# Designing a nanobody against a RimJ/RimL family N-acetyltransferase

The target was a bacterial RimJ/RimL family protein N-acetyltransferase: MREIITDRLVIRKFTEHDGEDLYEYFSNPKVLEFEPYKPYSREKSYSEAKRRADDQRFLAVCLKNGKLIGNFYFAKEEFETWEVGYVFNDQYWGKGYATEGLLALMKYGFHELGVRRMIAMCDPQNPHSWKLLERVGMRREGTLLKNVYFFTDEDGNPIWKDTYEYGILKSEFQL

The starting nanobody, numbered sequentially rather than by an antibody scheme, was: DVQLQASGGGSVQAGGSLRLSCVASQNLSENTLLGWYRQVPGSQRERVALIFLSITIYAGSVEGRFTISRDNAKNSIYLQMNNLKPEDSAVYYCRADGDDDYWGQGTQVTVSS

In silico complex, binder last:
Amino acid sequence: MREIITDRLVIRKFTEHDGEDLYEYFSNPKVLEFEPYKPYSREKSYSEAKRRADDQRFLAVCLKNGKLIGNFYFAKEEFETWEVGYVFNDQYWGKGYATEGLLALMKYGFHELGVRRMIAMCDPQNPHSWKLLERVGMRREGTLLKNVYFFTDEDGNPIWKDTYEYGILKSEFQL
Amino acid sequence: DVQLQASGGGSVQAGGSLRLSCVASQNLSENTLLGWYRQVPGSQRERVALIFLSITIYAGSVEGRFTISRDNAKNSIYLQMNNLKPEDSAVYYCRADGDDDYWGQGTQVTVSS
């Protein structure tokens, strides 16, 4: 994968040097509210940056000055379908960085990687996430009721969550 | 509250050109995806072109013929339509989709053979 360069962003592979910037948002419970992670310590964040440096599915989203402000998950599945996910540092929300990055990633995927279909999953209670997906042209293909849990309550019972499934075909992106 | 005013539609012969304009009543934030859509009676609105900063995306049926652009100083979005075909006849709507989602009132484009 080559670097993707936009007006304000550089999207690249993770490096082992991304740990401090990753810590900034992975330690923030507001950022992780709808993610399958509990807040990270500094040590865990540095370890995660090293792990992601060896995992091509994770893409670092950086400002031009090199600061990591978020990430994509972008993984090939069967049938030339790719799944996309994203987490952005809340200090950079509301400035269009997620929209900018996702449009650029979609354009790259459909034009250069032979992506046939992209999918994304999100929590119905996270309107910032599903509004972003709809803004960039993805369609809600399904609502899965109580299909997953990431955490248990104080009594050890699963906290069941609903999921919105989104998809888009190359022909619907229409380049 | 933002108002979008679309203009520049009209009648033109096949092979001709038109330029659509859409003026916003206020500055649009950098968090705003701008676009042009079109609708033929009895059909759903379809995406024609999108612009976010310098990133542009076009429907396959218009690529190479249409160009979307923006002028931030004038709060305006444009659609240059060249080599028009009868199948391009539609009402064209501009859209600003960011924190809130706004639509223009539409402008009719009619291309005769």
């Amino acid at each position: 994968m080559r670097e993707i360069i936009t007006d304000r962003l550089v999207i690249r592979k993770f490096t082992e040097h991304d740990g401090e910037d990753l810590y900034e948002y992975f330690s923030n419970p507001k950022v992780l509210e709808f993610e399958p992670y509990k807040p990270y310590s500094r040590e865990k964040s540095y370890s995660e940056a090293k792990r992601r440096a060896d995992d091509q599915r994770f893409l670092a989203v950086c400002l031009k000055n090199g600061k990591l402000i978020g990430n994509f998950y972008f993984a090939k599945e069967e049938f030339e379908t790719w799944e996309v996910g994203y987490v952005f540092n809340d200090q950079y929300w509301g400035k269009g960085y997620a929209t900018e990055g996702l449009l650029a990633l979609m354009k790259y995927g459909f034009h250069e990687l032979g992506v046939r279909r992209m999918i994304a999953m999100c929590d119905p209670q996270n309107p910032h996430s599903w509004k972003l997906l709809e803004r960039v042209g993805m369609r809600r293909e399904g609502t899965l009721l109580k299909n997953v849990y990431f955490f248990t309550d104080e009594d050890g019972n699963p906290i069941w969550k609903d999921t919105y499934e989104y998809g888009i075909l190359k022909s619907e992106f229409q380049l | 509250d933002v108002q979008l005013q679309a203009s520049g539609g009209g009648s033109v012969q096949a092979g001709g050109s038109l330029r659509l304009s859409c003026v916003a009543s206020q500055n649009l934030s950098e968090n705003t995806l701008l676009g042009w859509y079109r609708q033929v009676p009895g059909s759903q609105r379809e995406r024609v072109a999108l612009i976010f900063l310098s990133i542009t995306i076009y429907a396959g049926s218009v690529e190479g013929r249409f160009t979307i652009s923006r002028d931030n100083a004038k709060n305006s979005i444009y659609l240059q339509m060249n080599n028009l075909k009868p199948e391009d006849s539609a009402v064209y709507y501009c859209r600003a989709d960011g924190d809130d989602d706004y639509w223009g009132q539409g402008t009719q484009v009619t291309v005769s053979s």

All structures and binding outcomes here were predicted by computer, not measured.

## 1. L53R + I55D + D97A

Predicted binding was weaker with L53R + I55D + D97A, so the starting design remained the incumbent, the best so far. In CDR2, L53 had lain against target D7, R8 and E100. Arginine formed a salt bridge with D7 but brought positive charge near R8. I55 had rested on target E100 and L103, whereas aspartate set a negative charge beside E100. In CDR3, A97 kept little of D97's contact with target R135. Charge repulsion may have contributed, though no change was tested alone.

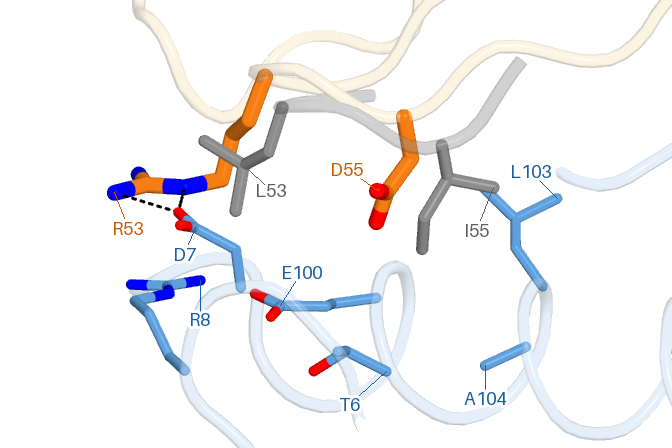
L53R + I55D near target D7, R8, E100 and L103, with old side chains gray, new ones orange and target residues blue. The close-ups each come from a single predicted structure, whose polar contacts are dashed; the text goes by what most predictions agree on, which may be fewer bonds.

## 2. L53R + I57F

The variant L53R + I57F was predicted to bind much more weakly. R53 again sat near the like charge of target R8, now without bridging to D7. In CDR2, I57 had touched target F173, while the larger phenylalanine lay against L103, K107 and L175. Binder S54 lost its backbone hydrogen bond to target D7, and binder I55 left target L103. These losses may have outweighed the ring's new packing.

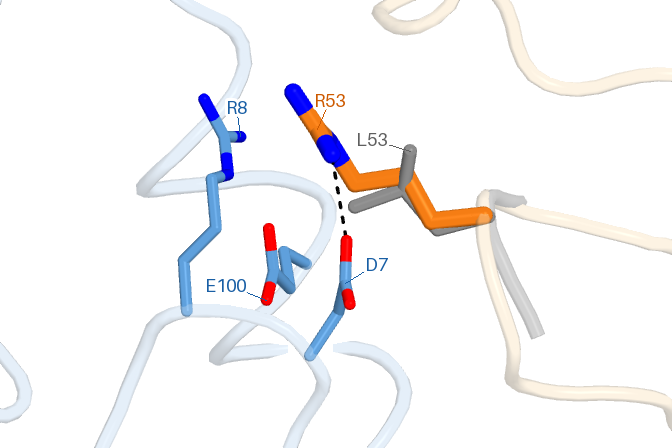
L53R beside target D7, R8 and E100.

## 3. N31L

N31L alone sharply reduced predicted binding. In CDR1, N31 had touched target G96 and hydrogen-bonded to its backbone, a bond that leucine's side chain cannot make. The variant had no reliable modelled pose, so the need for a polar group at this loop was only an inference.

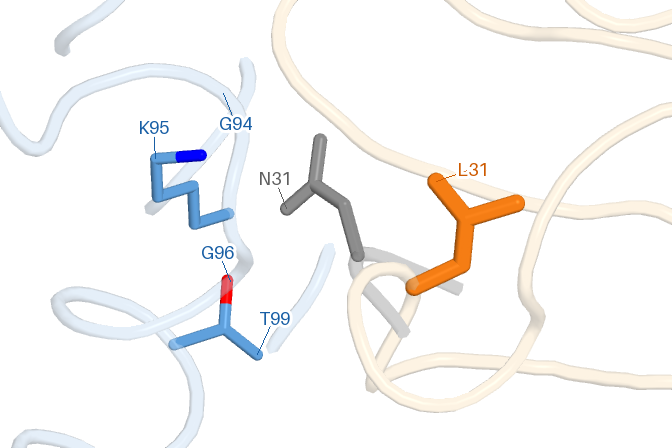
N31L near target G94, K95, G96 and T99.

## 4. I55M + Y58V

Predicted affinity rose with I55M + Y58V, and this variant became the incumbent. M55 kept isoleucine's contacts with target E100 and L103 and also reached A104, plausibly because a long, unbranched chain could follow the helix surface. In CDR2, Y58 had only grazed the target's C-terminal end, as did valine. Binder L33 gained contact with target L103, and framework R47 hydrogen-bonded to the backbone of target V136. Neither change could be credited separately.

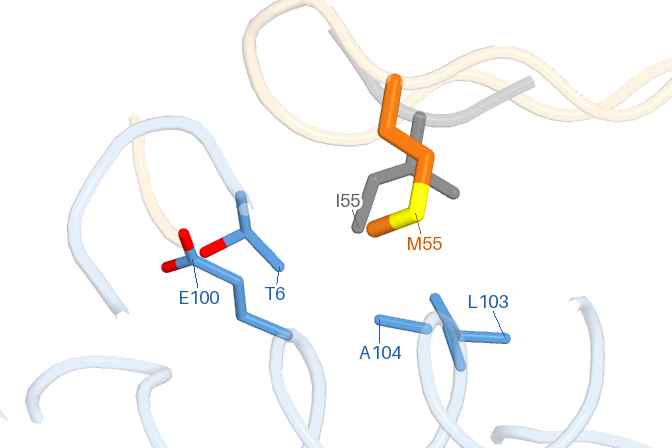
I55M among target T6, E100, L103 and A104.

## 5. M55Y + A59W

With M55Y + A59W, predicted binding was far weaker. M55 had fitted against target E100, L103 and A104, while A59, at the end of CDR2, had only brushed target Q174 and L175. Rigid rings may have crowded either site, but the model gave no dependable pose to show it.

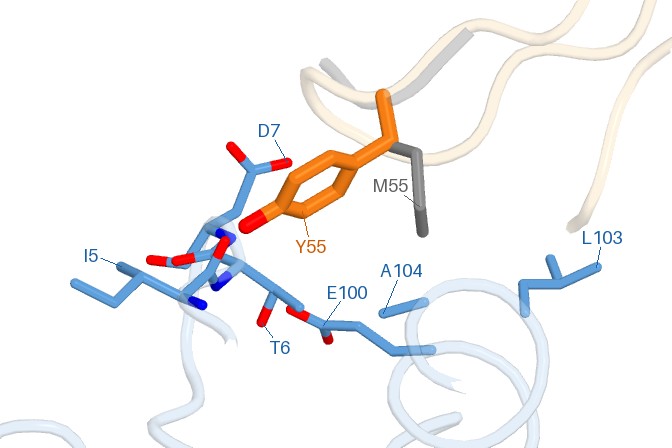
M55Y laid onto the earlier design's pose, near target E100, L103 and A104.

## 6. F52Y + M55I + A59V

Predicted affinity fell steeply for F52Y + M55I + A59V, again without a trustworthy pose. In CDR2, F52 had covered target G96, T99, E100 and L103, where tyrosine's hydroxyl may have been hard to accommodate. The variant also restored isoleucine at 55 and enlarged the peripheral residue 59, so the cause remained open.

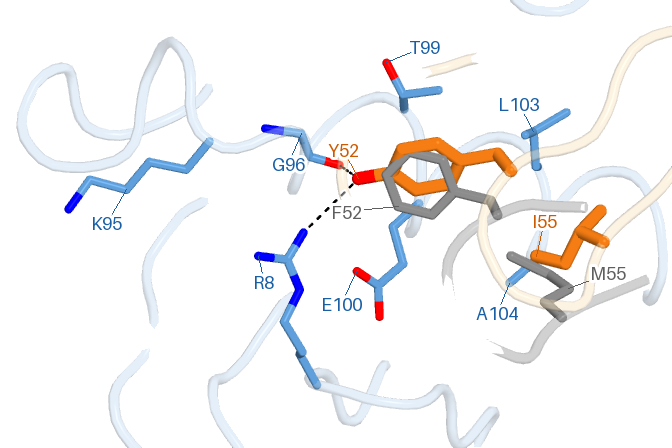
F52Y + M55I near target G96, T99, E100, L103 and A104.

## 7. F52R + T56E + I57Q

F52R + T56E + I57Q made predicted binding much weaker, and no convincing pose emerged. F52 and I57 had supplied hydrophobic contact, the latter with target L103, F173 and Q174, while T56 had made a backbone hydrogen bond to target K107. Arginine and glutamate might seem good partners for target E100 and K107, but losing nonpolar packing probably cost more than any charge pairing offered.

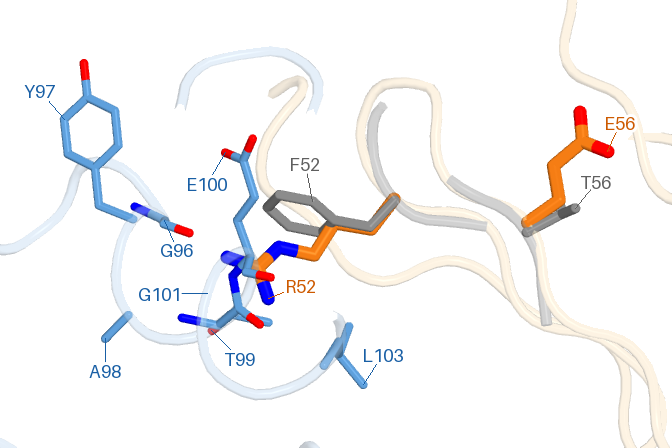
F52R + T56E laid onto the earlier design's pose, with target G96, T99, E100 and L103.

## 8. L50H

The single change L50H greatly reduced predicted binding. L50, in CDR2, had no consistent target contact, and the variant could not be placed reliably, so contacts did not explain the result. A polar ring may have disturbed the nanobody's own binding surface.

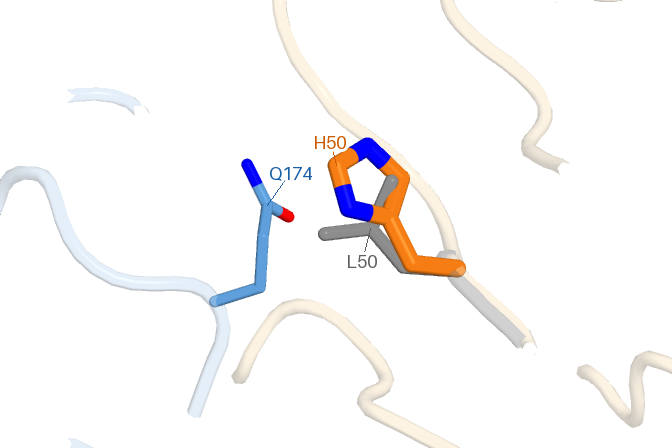
L50H laid onto the earlier design's pose, with target Q174.

## 9. L53R + I57F + D97A

Predicted binding improved with L53R + I57F + D97A, and all three changes were carried forward. F57 traded target F173 and Q174 for K107 and L175 while keeping L103, a suitably hydrophobic setting for a ring. R53 lay against target R8 despite their like charges. A97 still touched target R135, though D97's salt bridge was gone. Framework R47 settled against target F173 and L175, and binder M55 left target L103.

L53R + I57F had fared poorly in variant 2. Here it was accompanied by A97, M55 and V58, so its effect appeared to depend on the surrounding residues.

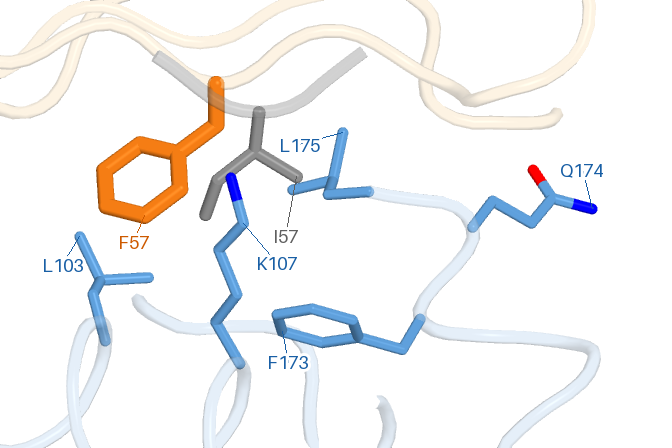
I57F among target L103, K107, F173, Q174 and L175.

## 10. F52L

F52L was predicted to bind more tightly and became the incumbent. Leucine kept the contacts with target T99 and E100 but gave up G96, while binder L50 came to rest on target L103. The smaller hydrophobic side chain may have let neighbouring residues sit closer to the helix.

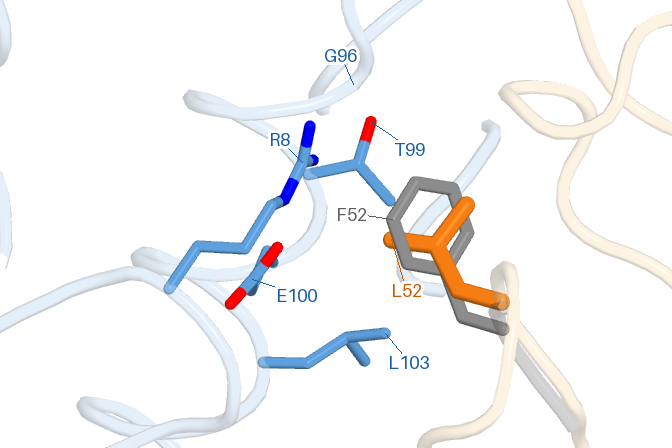
F52L near target G96, T99, E100 and L103.

## 11. L52A + R53N

Predicted affinity dropped markedly with L52A + R53N. Alanine scarcely reached target T99 and E100, which leucine had covered. N53 still touched target R8 and removed the like charge, but that did not rescue the variant. Binder D100 also lost its salt bridge with target K131. Position 52 may have become too small, although R53N could have shared the cost.

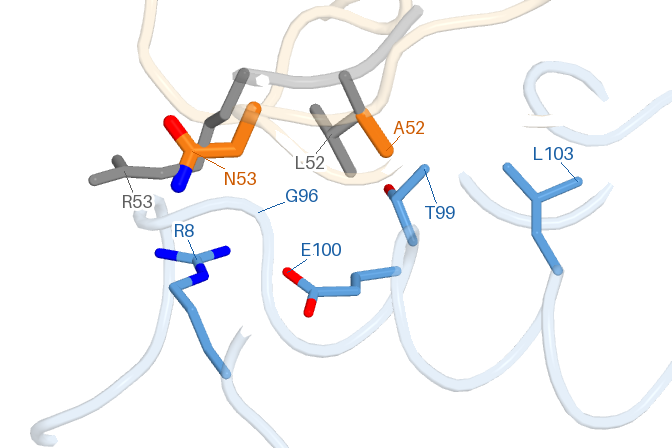
L52A + R53N near target R8, T99 and E100.

## 12. N31D + A97I

The pair N31D + A97I gave far weaker predicted binding. Both positions kept their partners, 31 against target K95 and 97 against target R135, and aspartate gained no salt bridge. However, binder R95 lost its hydrogen bonds to the backbone of target E134 and R135, and binder G98 lost its backbone bond to R135. A branched residue at 97 may have displaced CDR3, though N31D was not ruled out.

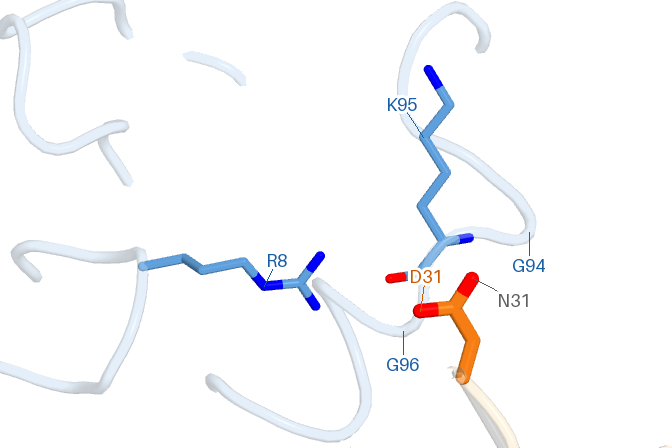
N31D near target R8, G94, K95 and G96.

## 13. L50W + V58I

For L50W + V58I, predicted binding was strongly reduced. Tryptophan kept target L103 but exchanged L175 for V136, while position 58 stayed marginal. Framework R47 lost its packing on target F173 and its hydrogen bonds with F173 and Q174, suggesting that the large ring disrupted this neighbouring grip. A new salt bridge between binder R53 and target D7 did not compensate.

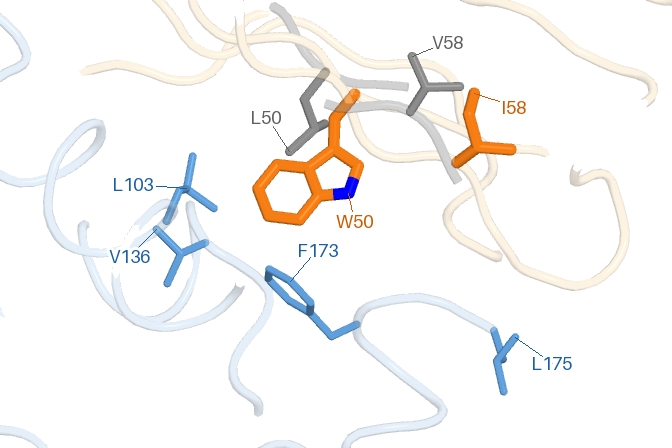
L50W + V58I near target L103, V136, F173 and L175.

## 14. L33G + R53H + F57L

L33G + R53H + F57L was predicted to bind far more weakly and yielded no reliable pose. In CDR1, L33 had spanned target T99, L103 and R135, which glycine could not do. The other changes shortened the side chains facing target R8 and the L103, K107 and L175 patch. Lost packing was a likely cause, but could not be assigned to one position.

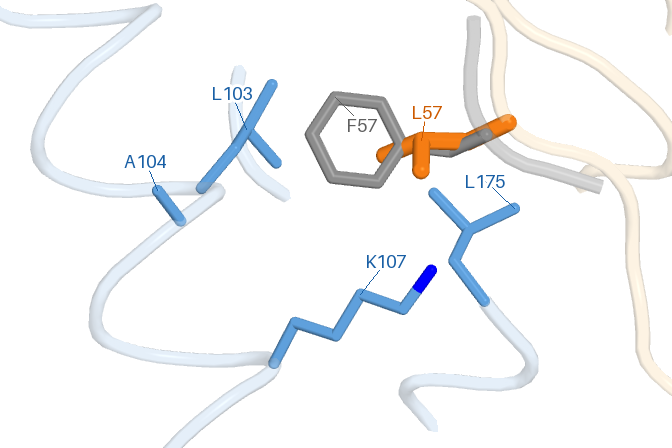
F57L beside target L103, A104, K107 and L175.

## 15. L52F + R53L

Restoring two starting residues with L52F + R53L lowered predicted affinity considerably. F52 regained target G96, and L53 touched target D7 and R8 without a like charge. Yet binder L50 left target L103, and R47 lost its packing on target F173 and its bond to Q174. This agreed with variant 10 in favoring leucine at 52, while arginine's own contribution at 53 remained uncertain.

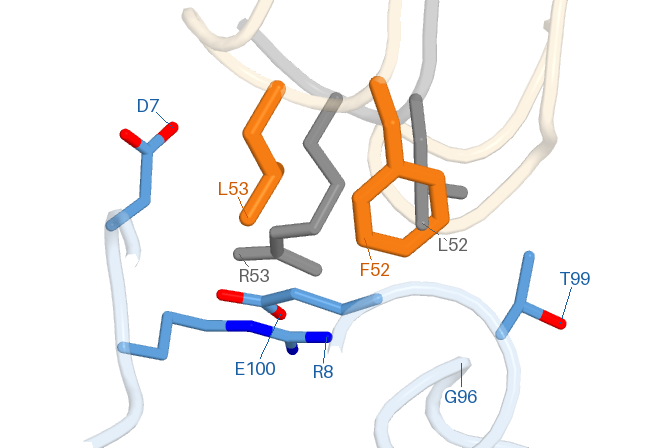
L52F + R53L near target D7, R8, G96, T99 and E100.

## The resulting design

Variant 10 was best overall, carrying F52L + L53R + I55M + I57F + Y58V + D97A. Its predicted binding was much stronger than the starting design's, and its interface was modelled with confidence.

Its sequence was: DVQLQASGGGSVQAGGSLRLSCVASQNLSENTLLGWYRQVPGSQRERVALILRSMTFVAGSVEGRFTISRDNAKNSIYLQMNNLKPEDSAVYYCRAAGDDDYWGQGTQVTVSS

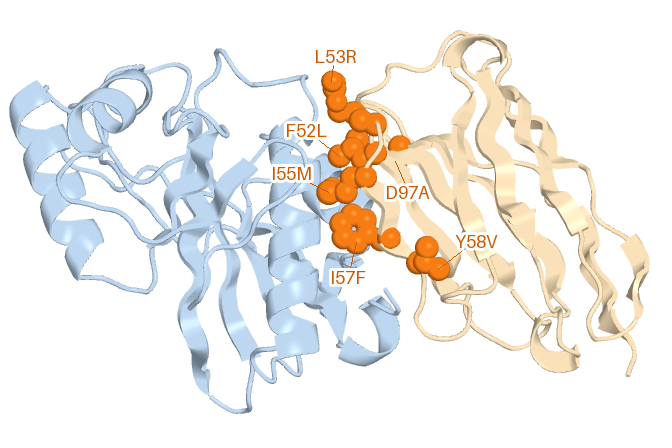
The final complex, with the target pale blue, the binder pale orange and side chains that differ from the start as orange spheres.

## What this target wants from a binder

The predictions favored hydrophobic side chains of the right size around target L103, supplied by binder L33, L50 and F57. Farther along that helix, they favored leucine over phenylalanine at binder 52, against target T99 and E100, with flexible M55 also meeting E100. The evidence for M55 and F57 came only from combined changes.

Polar contacts surrounded this core. Binder R47 held the target backbone at V136, F173 and Q174, and binder S54 hydrogen-bonded to target D7. In CDR3, R95, G98, D99 and D100 engaged target K131, E134 and R135, alongside a small A97. Asparagine was favored at binder 31, beside target K95, while binder R53 was tolerated near target R8 in some combinations.

The predictions argued most directly against leucine at binder 31 and histidine at 50. Less certainly, they disfavored tryptophan at 50, polar or tiny residues at 52, aspartate or tyrosine at 55, glycine at 33 and isoleucine at 97. A new salt bridge did not ensure better predicted binding when packing or backbone hydrogen bonds were lost.